# Shaping a minibinder for a DUF5082 protein

The surface our binder covers is mostly helical, with aromatic and aliphatic side chains lying among charged ones and a loop contributing a small patch. It belongs to a DUF5082 domain-containing protein from Lachnospiraceae, and the sequence here may be just one domain of that protein.

Target: MADLSTKDYKRFVDGIKEQYNNLLTEKETQLKNVEEDDKKLHDNICCKWAEYDMFCELYGITSQKAENVSDEIGKLIQEYDKEDNQTKIDNLKREIEWLKSKVQI

Starting minibinder, 91 residues: MSERLKGYLLLLIERDEEGRERALRPEAIENERFIEDRARELREVAAESNAEPVVIPLGPDVDLEELRERVRARGGSEDYMRALDRQLRFL

Modelled complex:
Amino acid sequence: MADLSTKDYKRFVDGIKEQYNNLLTEKETQLKNVEEDDKKLHDNICCKWAEYDMFCELYGITSQKAENVSDEIGKLIQEYDKEDNQTKIDNLKREIEWLKSKVQI
Amino acid sequence: MSERLKGYLLLLIERDEEGRERALRPEAIENERFIEDRARELREVAAESNAEPVVIPLGPDVDLEELRERVRARGGSEDYMRALDRQLRFL
Repeated sequence: MADLSTKDYKRFVDGIKEQYNNLLTEKETQLKNVEEDDKKLHDNICCKWAEYDMFCELYGITSQKAENVSDEIGKLIQEYDKEDNQTKIDNLKREIEWLKSKVQI
Repeated sequence: MSERLKGYLLLLIERDEEGRERALRPEAIENERFIEDRARELREVAAESNAEPVVIPLGPDVDLEELRERVRARGGSEDYMRALDRQLRFL
């Protein structure tokens, strides 16, 4: 019976779990940052819609002011689509779930 | 094959007591994520009127010229139709 010390095996497993914990922390930080980026872009678009509503009421839907803000909103939505932060968030959440299974049980 | 929508058309439509419709303000939005929230905001914009947002999903093969003429038939003024044309540029 090659009885590898229970302490040696436990030390090896604890080291692996520490590496997974470090990666988990990194991914959780990345998730928080991407969520903040998503919210910032989303909130900016919503603020522009409020501005558009105001200009439509004050100057009319064909006014240059309303048209300019509408163009900005269209471009911001295209930027939001290109960033695709929701896919990044979904991927990070899956990685985090996998990492949690490695460090917990 | 994905049945990907081209986008959504949100029409703010006022109804009189006889049910006649008048289109007030068009918006075209490609990203589905914003539709529910935007429709809710438009209801607040129209809170003191008989207007409601109508959401029309647009399929990938939608005939935009035919859509345009249908909207004109629903009471679209020339100002409204010009605004519609600008909105459709983003789809």

All structures and binding outcomes here are computational estimates, and none has been measured. Each candidate is made from the incumbent, the best design so far, and compared with it. Mutations are always in the binder.

## I29K+R33K+D79S+F90Y

If we swap in I29K+R33K+D79S+F90Y, does the binder hold on any differently? Yes, its predicted hold is far weaker, so we keep the starting design.

In that design, I29 rests on target W49, R33 hydrogen-bonds to target Y80, D79 touches target T62, and F90 lies over target D71 and G74. The candidate has no reliable bound structure, and we cannot separate the four effects.

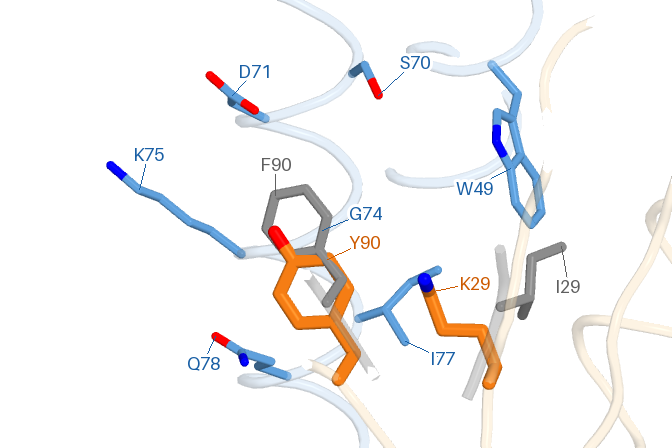
F90Y and I29K, with old side chains in gray, new ones in orange, and target residues including W49, D71 and G74 in blue. Throughout, dashed lines are the polar contacts of just the one model drawn; the text goes by what most predictions agree on, which may be fewer bonds.

## R33P

Would you expect R33P to destabilise the complex? Yes, it is predicted to be far less stable.

R33, in the binder's first helix, lies against target Y80 and Q86. Proline lacks its reach and tends to disrupt helices, and either could explain why no convincing complex emerges.

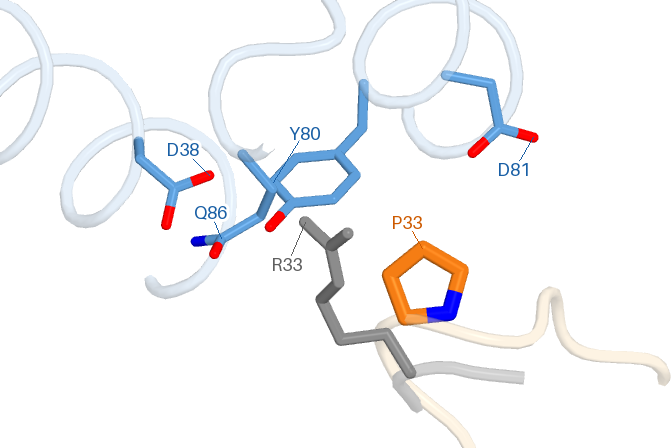
R33P, overlaid on the incumbent's pose, near target Y80, D81 and Q86.

## R25N+R38L+R86E+R89Y

How does R25N+R38L+R86E+R89Y compare with the incumbent? It is expected to underperform by a wide margin.

Binder R25 and R38 form salt bridges with target D53, R86 with target E67 and D71, and R89 with target D71. Removing these positive charges and adding a glutamate plausibly spoils the match to an acidic surface, though no single mutation can be blamed.

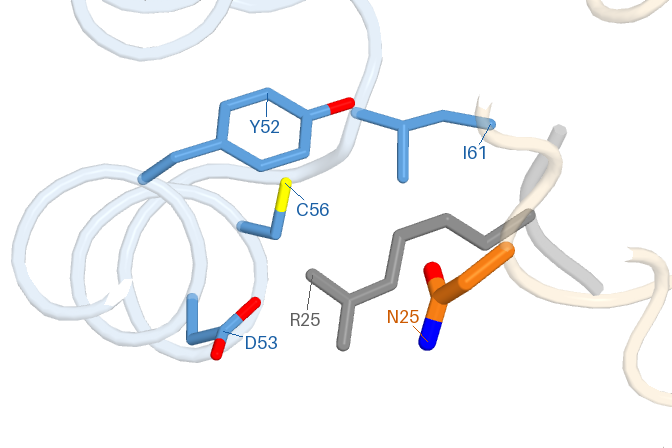
R25N, overlaid on the incumbent's pose, near target D53, C56 and I61.

## D37H

Would D37H help or hurt the interaction? Neither, really: predicted binding is about the same, and the incumbent stays.

D37, in the first helix, only grazes target H42, while the histidine settles against target C46. The new contact apparently adds little.

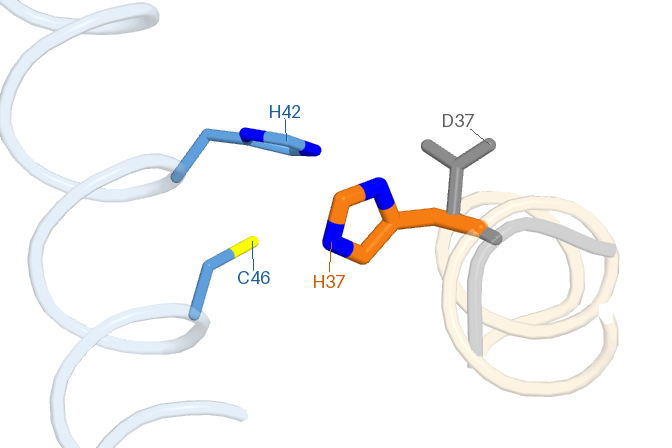
D37H beside target H42 and C46.

## F90P

Would F90P hurt how this binder sticks? Yes, it is predicted to hurt.

F90, in the third helix, covers target D71 and G74. Glycine has no side chain, leaving room for a ring to lie against the target helix. Proline probably cannot fill that space, and the candidate's placement is uncertain.

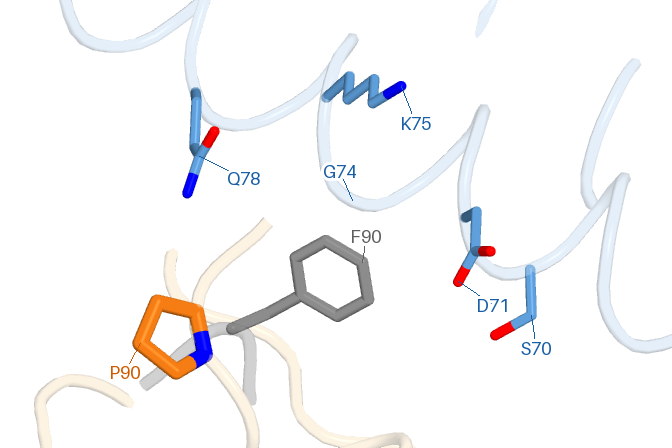
F90P, overlaid on the incumbent's pose, near target D71, G74 and K75.

## R33M

If R33M were adopted, would it be worth keeping? No, computed binding declines sharply.

Methionine is long and suits a helix, yet it too yields no dependable complex. Helix disruption is therefore unlikely to be the whole story at this position, and arginine's charged, hydrogen-bonding tip may matter near target Y80 and Q86.

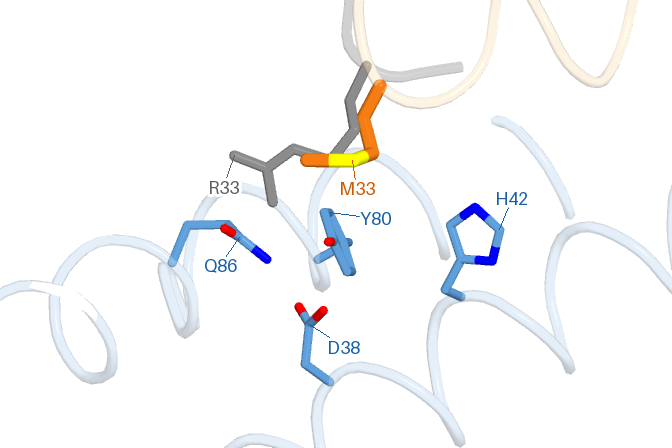
R33M near target H42, Y80 and Q86.

## E30R

If we swap in E30R, does the binder's grip change? Yes, it is predicted to hold on better, and this candidate becomes the incumbent.

E30, in a binder loop, puts a negative charge close to target D81. Arginine turns that likely repulsion into a salt bridge, the simplest explanation for the gain. Binder N31 also picks up contact with target Y80, Q87 a hydrogen bond to target Y52, and F90 contact with target K75.

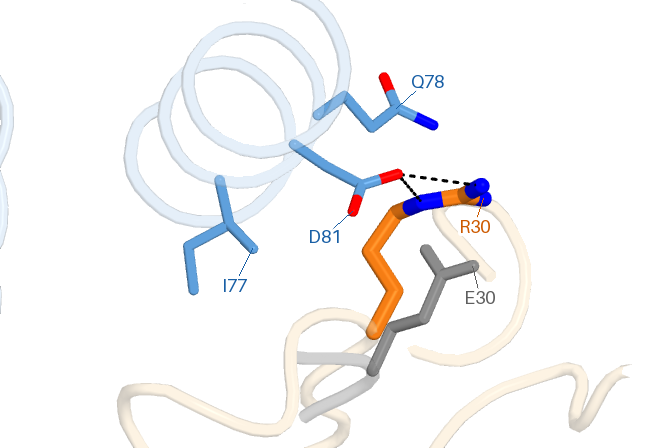
E30R beside target I77, Q78 and D81.

## A83Y

Should we expect A83Y to destabilise the complex? Yes, the modelled complex is greatly destabilised.

A83, in the third helix, sits against target I61. There is probably room for a methyl group but not a tyrosine ring, although we have no trustworthy structure in which to see a clash.

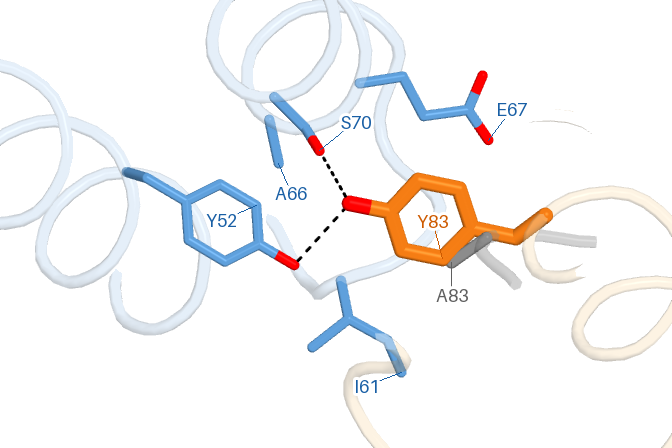
A83Y among target Y52, I61, E67 and S70.

## I29G+R30Y+R38S+D79E

How does I29G+R30Y+R38S+D79E fare against the incumbent? Its predicted binding falls far short.

Binder I29 and R38 both lean on target W49, and glycine and serine offer little in their place. The charges that pair R30 with target D81 and R38 with target D53 disappear, while D79, against target I61 and T62, grows longer. Any of these changes could contribute.

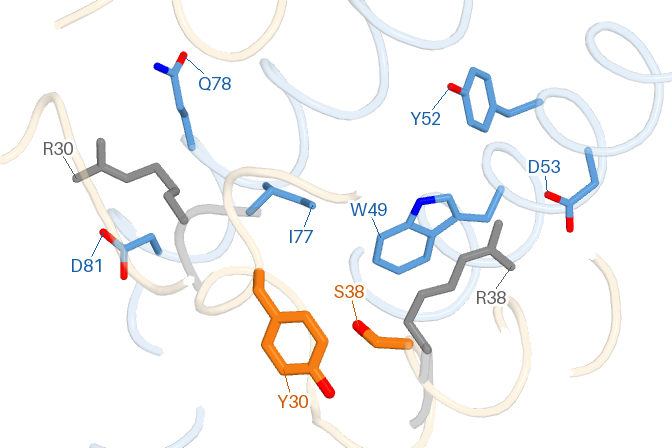
R30Y and R38S, overlaid on the incumbent's pose, near target W49, D53 and D81.

## R25N

Would R25N alone help or hurt? It is predicted to hurt badly.

From a binder strand, R25 lies along target C56 and I61 and forms a salt bridge with target D53. Short, neutral asparagine presumably does neither job. This mutation is thus damaging even without the three that accompanied it earlier.

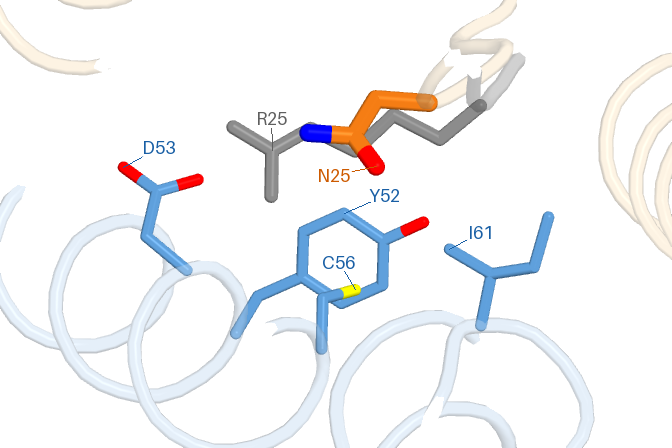
R25N near target Y52, D53, C56 and I61.

## Y80F

Would Y80F, at the binder's own Y80, hurt how it sticks? No, it is actually predicted to help, and it joins E30R in the incumbent.

With or without the hydroxyl, this third-helix ring only brushes target I61. Elsewhere, binder V45 gains contact with target D53, while N31 loses its contact with target Y80 and Q87 its hydrogen bond to target Y52. These contacts do not clearly explain the improvement.

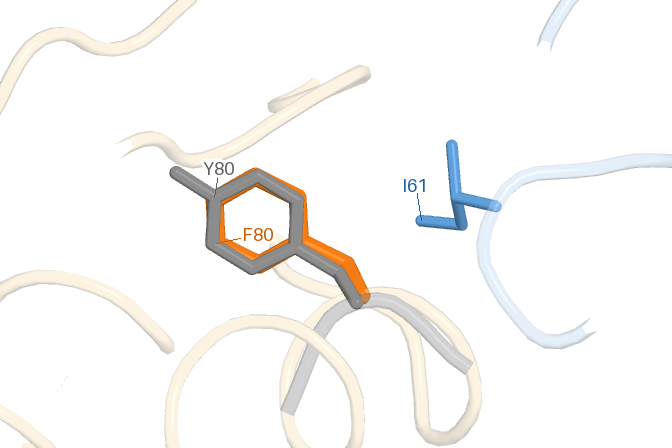
Binder Y80F beside target I61.

## P26A+R30F+F80Q+Q87E

Would P26A+R30F+F80Q+Q87E be worth keeping? No, predicted binding drops steeply.

Binder P26 and F80 hardly reach the target, but R30 pairs with target D81 and Q87 hydrogen-bonds to target S70. Losing that salt bridge and bringing a negative charge toward an acidic helix are plausible costs, though neither is tested alone here.

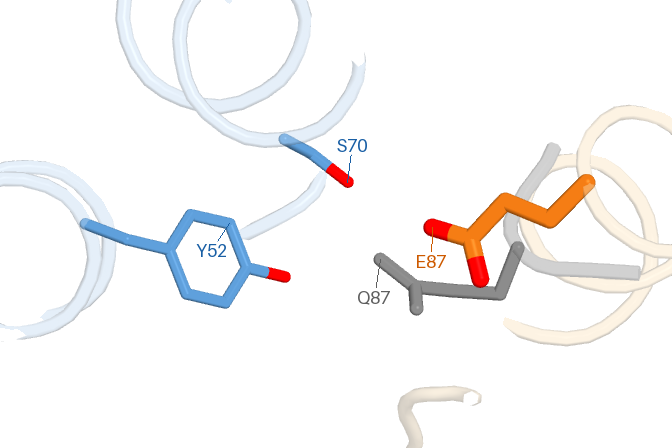
Q87E, overlaid on the incumbent's pose, near target Y52 and S70.

## I29F+F34Q+R38K+R86I

With I29F+F34Q+R38K+R86I swapped in, does the binder hold on differently? Yes, its modelled hold is much weaker.

Binder F34 nestles among target H42, I45, W49, I77 and Y80, a largely hydrophobic site that should suit glutamine poorly. R86I removes the charge facing target E67 and D71, and the other two mutations reshape side chains touching target W49. The damage may be shared.

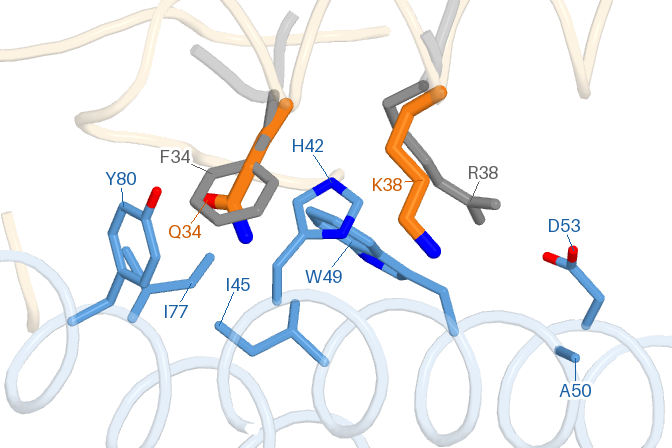
F34Q and R38K, overlaid on the incumbent's pose, near target I45, W49, D53 and Y80.

## E27W

Would you expect E27W to destabilise the complex? Yes, its computed stability falls.

E27, on a binder strand, touches target Y52 and sits near the like charge of target D53. Tryptophan removes that charge and contacts target W49, Y52 and I73, with further contacts appearing elsewhere. However, binder I29 loses target W49, and R30 loses its salt bridge to target D81. The bulky ring seems to displace more than it contributes.

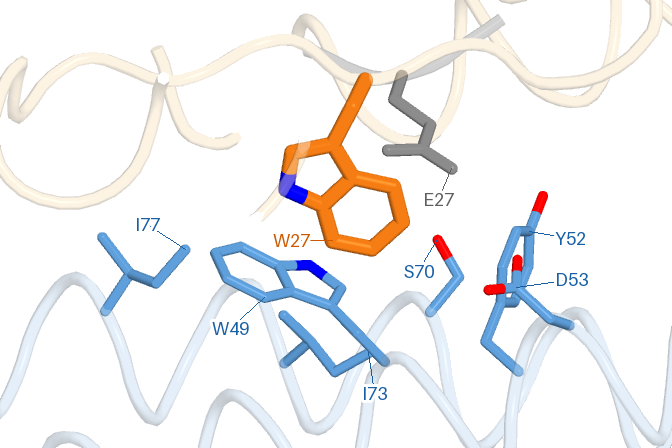
E27W among target W49, Y52, D53 and I73.

## E27N+E41Q+A47R+F90Y

How does E27N+E41Q+A47R+F90Y compare with the incumbent? It is predicted to outperform it, and all four mutations carry forward.

Binder N27 makes little contact but removes the negative charge near target D53. E41 only skims target W49, whereas Q41 hydrogen-bonds to the backbone of target C46. Loop position 47 has no lasting target contact before or after. Y90 keeps the ring over target G74, hydrogen-bonds to target D71 and makes a backbone hydrogen bond to target Q78, although binder R89 loses its salt bridge to target D71. Less repulsion and new hydrogen bonds may explain the gain, but the credit belongs to the group.

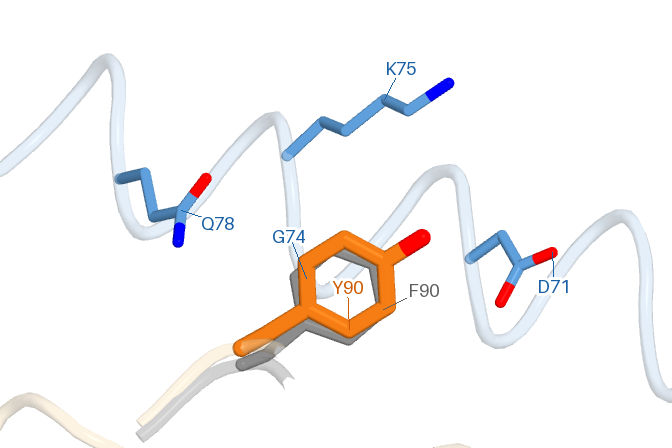
F90Y beside target D71, G74, K75 and Q78.

## R30T+R33P+F34Y+R38F

Would R30T+R33P+F34Y+R38F help or hurt? It is expected to hurt severely.

Binder R30 and R38 give up the charges that pair with target D81 and D53, and F34 gains a hydroxyl in a largely hydrophobic site. R33, against target Q86, becomes the proline that fares badly alone. No credible complex emerges to tell these effects apart.

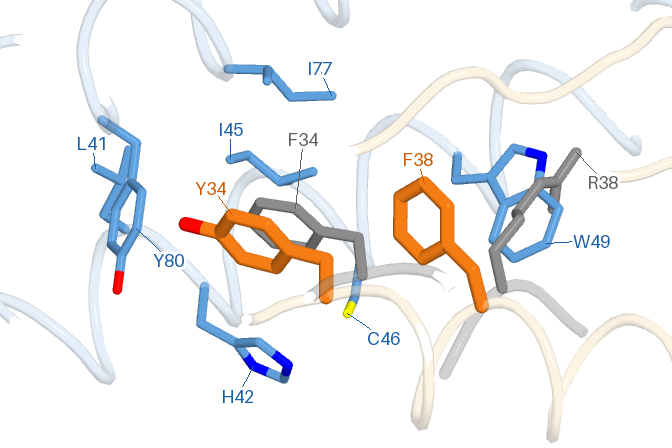
F34Y and R38F, overlaid on the incumbent's pose, near target H42, I45, W49 and Y80.

## What this target wants

The best design carries E27N+E30R+E41Q+A47R+Y80F+F90Y and is predicted to bind far better than the start, with a confidently modelled interface.

Final design: MSERLKGYLLLLIERDEEGRERALRPNAIRNERFIEDRARQLREVARESNAEPVVIPLGPDVDLEELRERVRARGGSEDFMRALDRQLRYL

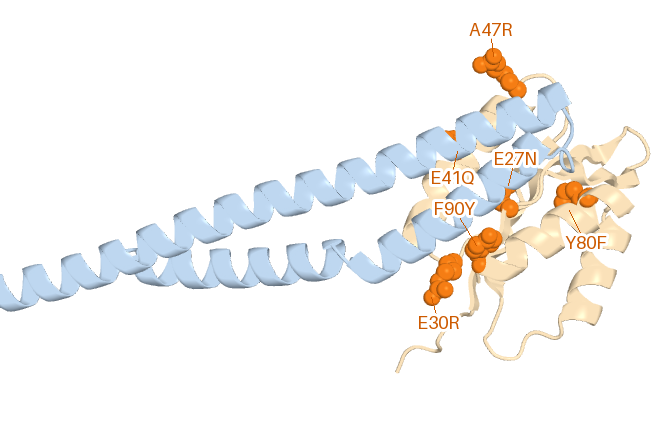
The whole final complex, with the target in pale blue, the binder in pale orange, and side chains that differ from the start as orange spheres.

The predictions favor arginines facing the target's acids: binder R25 and R38 at target D53, R30 at target D81, and R86 at target E67 and D71. Single mutations support arginine at binder positions 25 and 30, and also at 33, beside target Q86.

They also favor well-fitted packing, with a small side chain at binder position 83 against target I61 and an aromatic ring at 90 over target G74. Phenylalanine is preferred to tyrosine at binder position 80, for unclear reasons. Hydrophobic binder I29 and F34 cover target W49, while neutral Q41 and Q87 supply hydrogen bonds, though these positions are tested only in groups.

The changes to avoid, by these predictions, are placing negative charge beside the target's acids, putting proline at binder position 33 or 90, and introducing bulky rings at 27 or 83.